A helical minibinder for a PTS sugar transporter subunit IIA

The surface this binder covers is one side of a target helix, the loop leading into it, and a neighboring patch from earlier in the chain. It mixes aromatic and aliphatic side chains with polar and charged ones. The target is the PTS sugar transporter subunit IIA from Selenomonadaceae, or possibly one domain of it, and the binder is a 63-residue miniprotein. All structures and binding outcomes here come from a model, and none has been measured.

Target sequence: MKMIFVANEHLATALQESLAGYFDRPDTAAVDFCYPDHEAGTRRLAKILSEALDRNPAENFLILADTFGSTAYNETSLLLSRTGLSGRAVVVTGMNLPMAIKYYGLKDAVSLGYLHELQEDAAKESYAG

Starting binder: PSARERILRAQIAHVARNMRDAADRIQEIRDNSDGAAQDKKDVAFLQSVYRQQLAEYNRLLAQ

The two are predicted to dock like this:
């Protein structure tokens, strides 16, 4: 599956660059949502999704987002909904380098359903606690 | 102000910004909507984000 970093300002690009120190030419994308132009970030994300689907129509997406409720998180969620891709993507918030390493290493060894269940369980625990 | 107070102020400011951004985006969608079902889904999603952030805002105020 395709791994994509999304964040406000420049955090997505920075994390993508940091990941490249641990894997040989990792196949990822990054979208920085810079205030006030959320549309530019959304257009870049839409292009990344479209190009990935052109290469592999059965592609699934693992999206790492900076924080719950950020512009990047919100615009990503809206785009997935508007394009009918919500069932083909998992969005994980609170991204950091250990998480990026773990998920990049796992993304081709596990199913989208497994990652979706893991994300739902983490969200329940965060909500409760 | 103490370090604790400075941290709480920054956390509250962060959550309040997310709430403002969600509310502004909701208004933008409503202003530009032609009544499409997708617009209603988008507003519902953003309202859920707003409510979650409001709960966090209130939790921080109670500190």
């Amino acid at each position: 599956m395709k791994m994509i970093f999304v964040a406000n300002e420049h955090l997505a690009t920075a994390l993508q660059e940091s990941l490249a120190g641990y894997f040989d030419r990792p196949d990822t994308a990054a979208v920085d949502f810079c205030y006030p132009d959320h549309e530019a970030g959304t257009r870049r994300l839409a292009k990344i999704l479209s190009e990935a689907l052109d290469r592999n129509p059965a592609e699934n997406f693992l999206i790492l987002a900076d924080t719950f409720g950020s512009t990047a998180y919100n615009e990503t969620s809206l785009l997935l909904s508007r394009t009918g891709l919500s069932g083909r993507a998992v969005v994980v918030t609170g991204m950091n380098l250990p998480m990026a390493i773990k998920y990049y290493g796992l993304k081709d060894a596990v199913s989208l359903g497994y990652l979706h269940e893991l994300q739902e369980d983490a969200a329940k625990e965060s909500y409760a606690g | 102000p103490s370090a604790r107070e400075r941290i709480l102020r920054a956390q509250i400011a962060h959550v309040a910004r997310n709430m403002r951004d969600a509310a502004d985006r909701i208004q933008e969608i409503r202003d530009n909507s032609d009544g499409a079902a997708q617009d209603k889904k988008d507003v519902a999603f953003l309202q859920s984000v707003y409510r979650q952030q409001l709960a966090e805002y209130n939790r921080l105020l109670a500190q």

Two binder helices meet the target. From the first, N18 rests on target G69, R25 lies against target H38 and forms a salt bridge with E75, and E28 hydrogen bonds to that same histidine. From the second, Q38, D42, F45 and L46 follow the target helix between Y73 and R82, while V49 and Q52 cover F68 in the target loop.

Trial 1 makes the mutation A22I in the binder's first helix, where alanine has no lasting contact with the target. The change is computed to be favorable, and it enters the running best. I22 just reaches target G69 and N74, while binder F45 loses its contact with N74. The larger nonpolar side chain may fill space that alanine leaves empty.

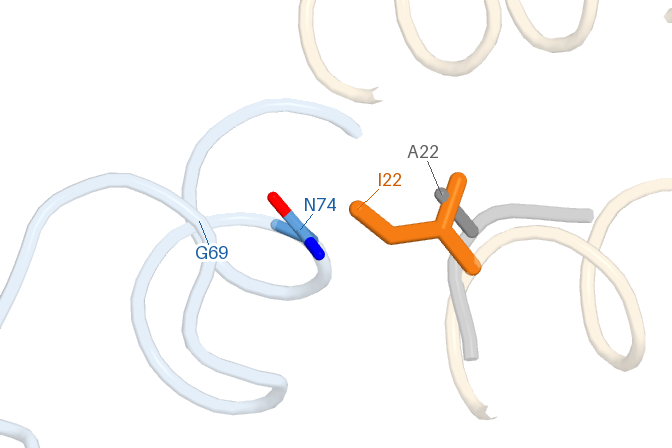
A22I beside target G69 and N74, with the old side chain gray, the new one orange and target residues blue. Throughout, dashed lines are the polar contacts of just the one model drawn; the text goes by what most predictions agree on, which may be fewer bonds.

Trial 2 tries L46W in the second helix, replacing a leucine that sits against target N74 and L78. The modelled interaction gets much weaker. The model cannot place the binder reliably, so there are no new contacts to read, but tryptophan's double ring is plausibly too large for this site.

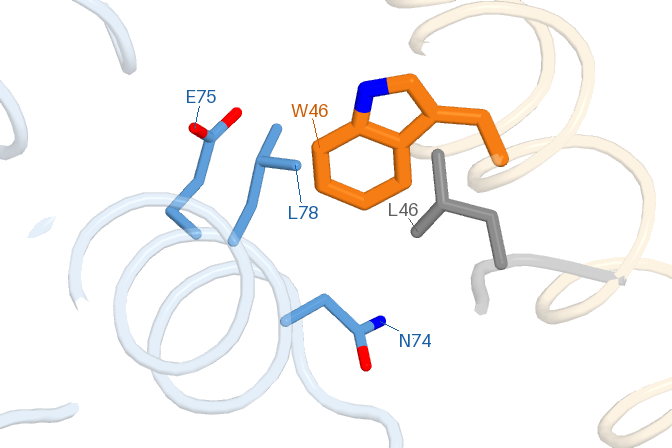
L46W with target N74, E75 and L78.

Trial 3 combines R25Y, K41Q, F45Y and L46I. Binder R25 meets target H38 and E75, K41 grazes target S81, F45 covers target Y73, S77 and L78, and L46 meets target N74 and L78. By the model, this variant is far less likely to bind. No dependable arrangement emerges. Tyrosine cannot keep arginine's salt bridge, which is one possible cause among four simultaneous changes.

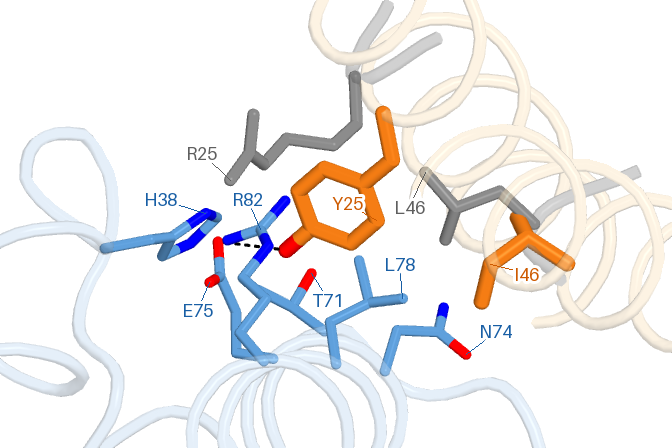
R25Y and L46I with target H38, T71, N74, E75, L78 and R82.

Trial 4, L46A, shortens the leucine that lies on target N74 and L78. This is predicted to diminish binding greatly. A46 no longer holds any contact, and although binder I22 and F45 settle against N74, they apparently do not compensate. Taken with the tryptophan result, this suggests that the position needs a nonpolar side chain of about leucine's size.

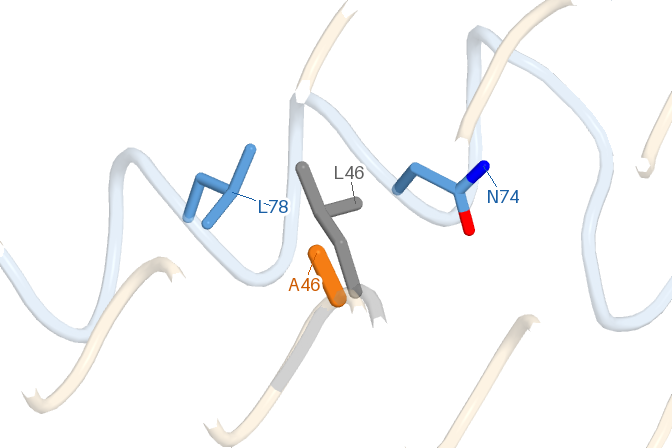
L46A with target N74 and L78.

Trial 5 introduces D21E, R30E, A36S and K41E. Binder D21 and K41 lightly touch target T71 and S81, respectively, while R30 and the loop residue A36 have no regular partner on the target. The result is about level by the score, and the running best stays. The longer E21 lies against target Y35 and hydrogen bonds to T71. Binder D24 also gains a hydrogen bond to Y35, and binder R17 a salt bridge to target E9. Such polar contacts may only repay the cost of taking their groups out of water.

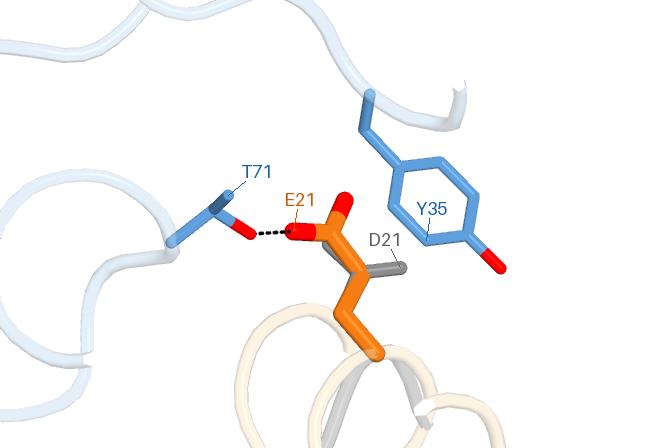
D21E with target Y35 and T71.

Trial 6 makes F45H, exchanging the ring that spans target Y73, S77 and L78. The variant is inferior by the score. H45 keeps S77 and L78 but loses Y73, so a smaller, more polar ring seems to cover this largely nonpolar patch less well.

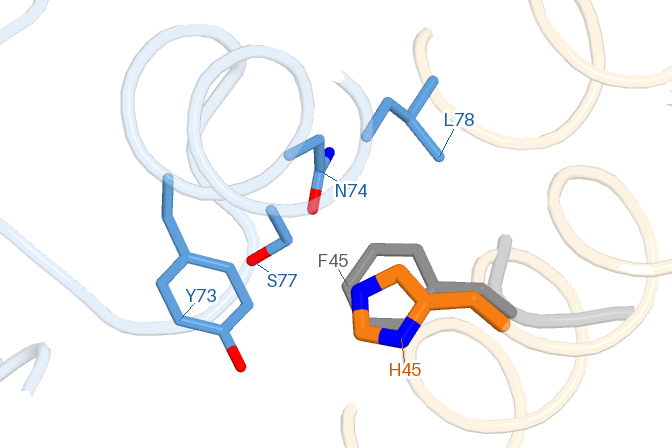
F45H with target Y73, N74, S77 and L78.

Trial 7 brings together N18P, R25Q, L46I and Q53M. Binder N18 rests on target G69, R25 pairs with target E75, L46 contacts target N74 and L78, and Q53 brushes target F68 and G69. The set is computed to be highly unfavorable, and the binder's placement becomes uncertain. Proline tends to disrupt a helix, glutamine lacks the charge for a salt bridge, and isoleucine branches closer to the backbone than leucine. Any of these could contribute.

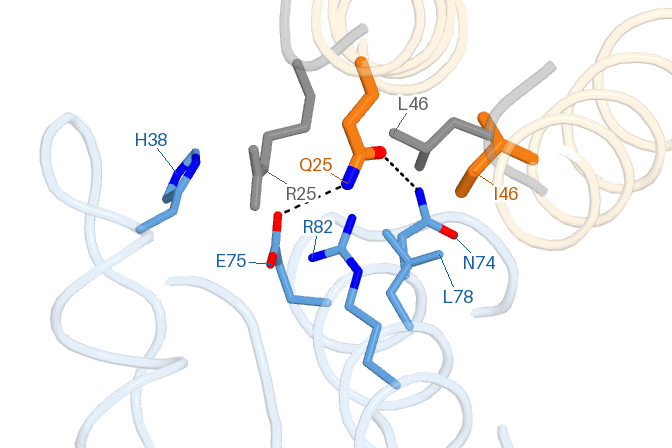
R25Q and L46I with target H38, N74, E75, L78 and R82.

In trial 8, V49M lengthens a second-helix side chain that sits on target F68. The model finds binding much less likely. M49 keeps F68 and reaches target Y73, and binder D21 gains a hydrogen bond to target T71, but binder F45 shifts from Y73 to target N74. The methionine may be crowding the phenylalanine out of its place, so a residue's new contacts need to be read alongside what its neighbors lose.

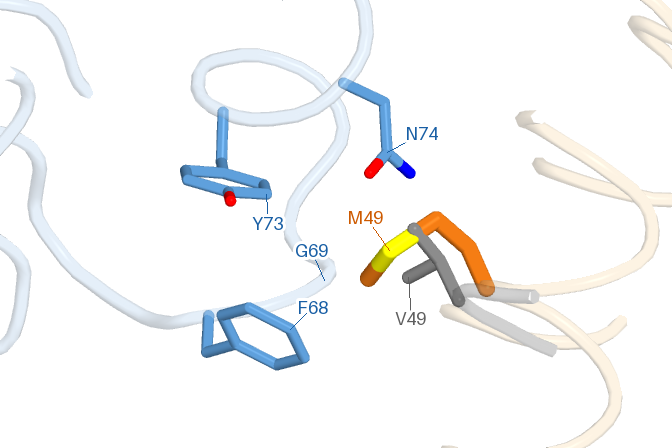
V49M with target F68, G69, Y73 and N74.

Trial 9 tests I7A, early in the first helix, where isoleucine makes no sustained contact with the target. The mutation is predicted to boost binding and joins A22I in the running best. Alanine makes no contact either, and the interface offers no explanation for the gain.

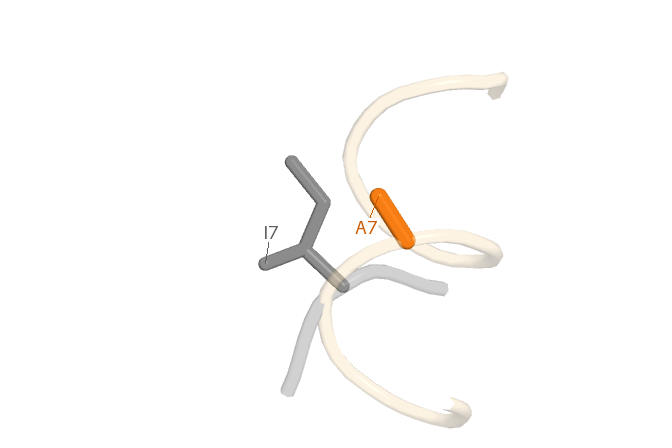
I7A, with no target residue near enough to be drawn.

Trial 10 applies R25E, Q38E, L46V and V49Y. Binder R25 bridges to target E75, Q38 hydrogen bonds to target S81 and leans on R82, L46 meets target N74 and L78, and V49 meets target F68. The modelled interaction weakens sharply, leaving no trustworthy complex. Glutamate at position 25 would probably repel E75, though the changes in size at 46 and 49 could matter as much.

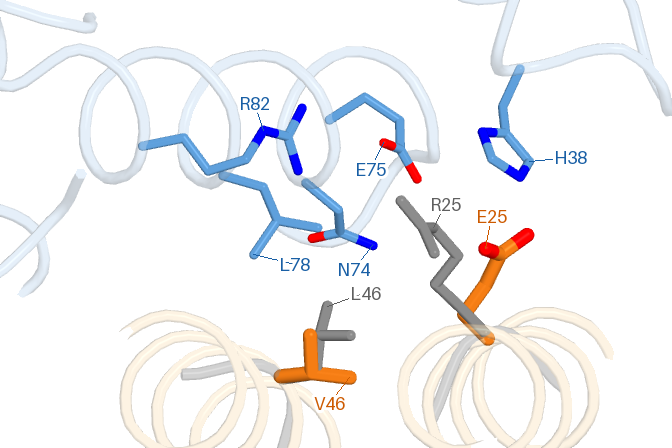
R25E and L46V, laid onto the earlier design's pose, with target H38, N74, E75, L78 and R82.

Trial 11 groups D21T, R25Q, V49Y and Q53E. Binder D21 skims target Y35 and T71, and Q53 skims target F68 and G69, while R25 engages target H38 and E75 and V49 covers F68. By the score, the variant is far inferior. The model settles on no clear binding position. A lost salt bridge and a bulky ring at 49 are reasonable suspects, but neither is tested alone.

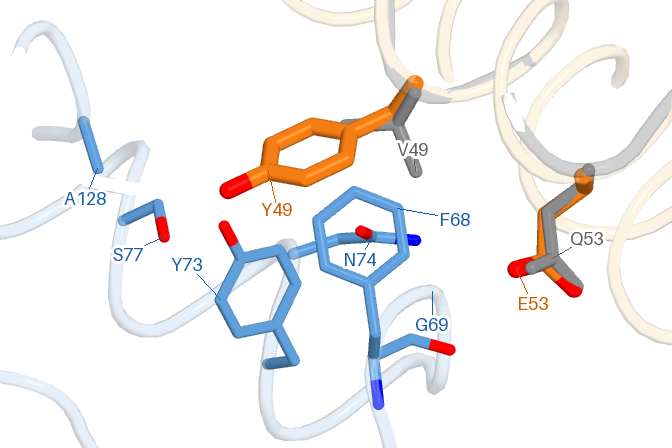
V49Y and Q53E, overlaid on the earlier design's pose, with target residues including F68, G69 and Y73.

Trial 12 makes R20A, I22L, Q38S and F45M. Binder R20 has no regular target contact, I22 grazes target G69 and N74, Q38 meets target S81 and R82, and F45 spans target Y73, S77 and L78. Together the mutations are computed to be unfavorable. L22 sits against N74, but the short S38 loses both of glutamine's partners, and M45 trades Y73 for S81. The loss of Y73 echoes F45H, although the cost may also lie at position 38.

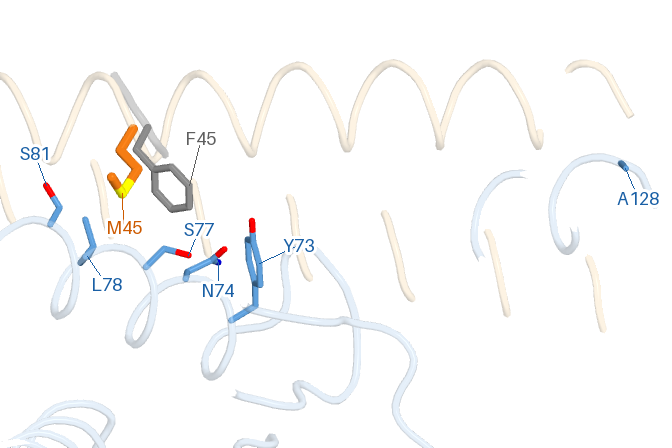
F45M with target residues including Y73, S77, L78 and S81.

Trial 13 is the single mutation D21Q, at an aspartate that only just reaches target Y35 and T71. Predicted binding is essentially unchanged, and the variant is not kept. Q21 lies on Y35 and hydrogen bonds to T71, and binder D24 hydrogen bonds to Y35. Glutamate makes the same contacts in trial 5, so they seem to depend on length more than charge, and to add little by themselves.

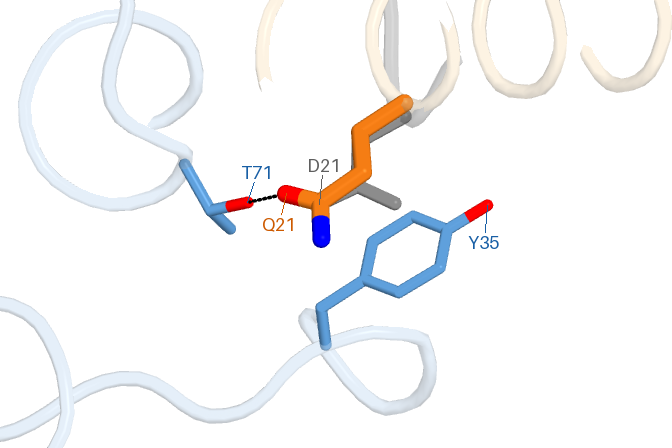
D21Q with target Y35 and T71.

Trial 14 combines H14Q, I22H, F45L and Q52Y. Binder H14 brushes target T67, I22 brushes target G69 and N74, F45 covers target Y73, S77 and L78, and Q52 rests on target F68. The combination is predicted to diminish binding severely. Q14 and Y52 keep their partners, and H22 hydrogen bonds to N74, but L45 holds only S77 and binder E28 loses its hydrogen bond to target H38. Reduced coverage at 45 fits the earlier pattern, without ruling out the other mutations.

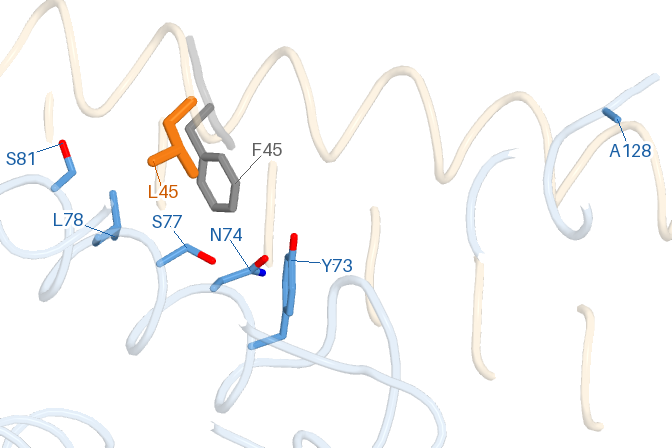
F45L with target residues including Y73, N74, S77 and L78.

Trial 15, V49W, puts tryptophan where valine touches target F68. The modelled interaction becomes far weaker, and no reliable pose is found. As with methionine, the likely trouble is too much side chain for the space.

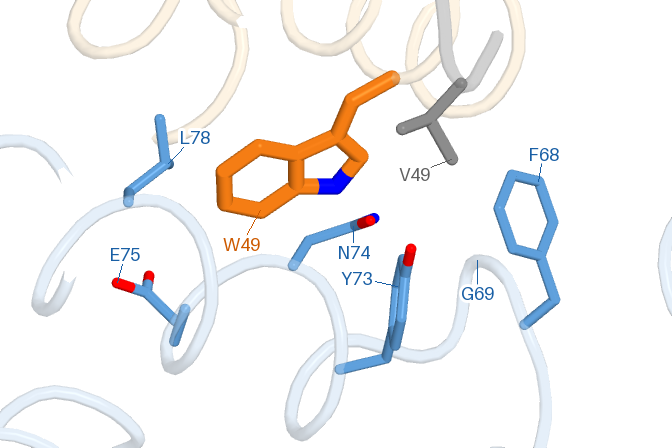
V49W with target F68, G69, Y73, N74, E75 and L78.

Trial 16 changes the first helix with Q11K, H14S, D21Q and R30E. Binder Q11 and R30 have no lasting target contacts, H14 grazes target T67, and D21 grazes target Y35 and T71. This variant is superior by the score, and all four mutations pass into the running best. Q21 and D24 form the contacts seen in trial 13, while K11, S14 and E30 hold none. Since D21Q alone makes no clear difference, the gain seems to need at least one of the others, perhaps through helix stability or overall charge.

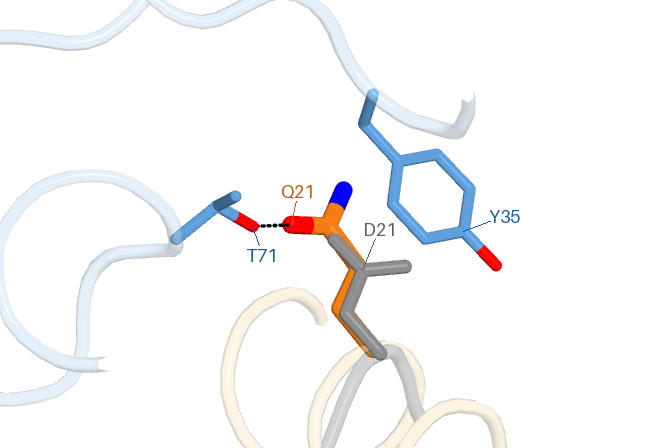
D21Q beside target Y35 and T71.

Trial 17 tries N18H, where asparagine lies over target G69. The design is about as likely to bind as before, by the model, so N18 stays. Histidine keeps G69 and adds target S70, which suggests that there is room for a ring here but little reward for it.

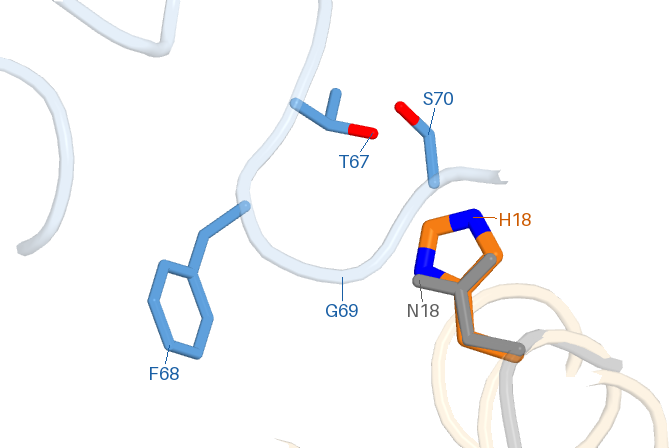
N18H with target T67, F68, G69 and S70.

Trial 18 makes N18V, I22H, V49S and Q52I. Binder N18 contacts target G69, I22 lightly touches target G69 and N74, and V49 and Q52 share target F68. The outcome is computed to be strongly unfavorable, with the binder's position left unresolved. Two polar side chains become nonpolar and two nonpolar ones become polar, which may spoil the match to the target loop.

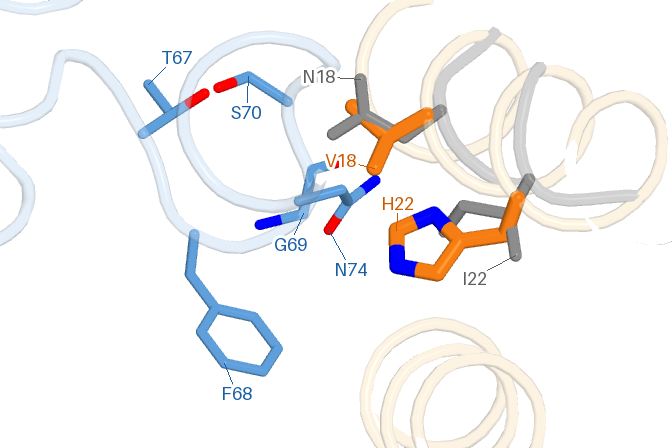
N18V and I22H, placed on the earlier design's pose, with target T67, F68, G69, S70 and N74.

The best design overall is the one from trial 16, carrying I7A, Q11K, H14S, D21Q, A22I and R30E. By the model it is far more likely to bind than the starting design, and its interface is predicted with confidence.

Final binder: PSARERALRAKIASVARNMRQIADRIQEIEDNSDGAAQDKKDVAFLQSVYRQQLAEYNRLLAQ

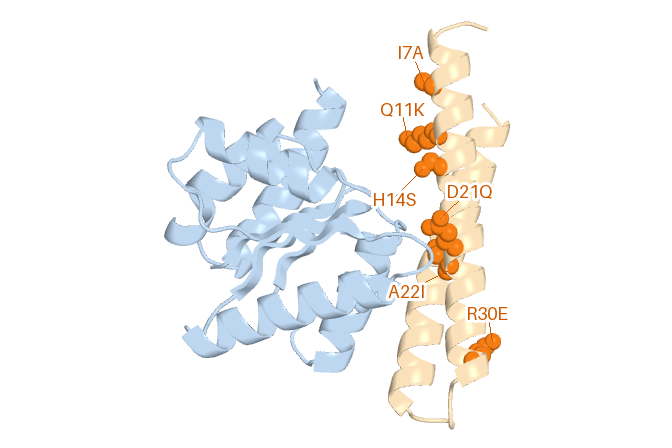
The whole final complex, with the target pale blue, the binder pale orange and side chains that differ from the start as orange spheres.

Against this target, the predictions favor a closely fitted nonpolar center on the binder's second helix: phenylalanine at 45 across target Y73, S77 and L78, leucine at 46 against target N74 and L78, and a compact valine at 49 on target F68. Single mutations support each of these, as they do isoleucine over alanine at 22 in the first helix.

Around that center, the favored design is polar. Binder R25 pairs with target E75 and joins E28 in hydrogen bonding to target H38, Q38 hydrogen bonds to target S81, and D42 forms a salt bridge with target R82. Binder N18, Q52 and Q53 line the target loop. Keeping R25 and Q38 looks prudent, though they are only ever replaced alongside other residues. Position 21 accepts glutamine or glutamate, and 18 accepts histidine.

The predictions argue against enlarging 49, making 46 much larger or smaller, and pulling 45 away from target Y73. Extra polar contacts at the edge bring little predicted benefit on their own, while positions outside the interface, such as 7, are worth exploring.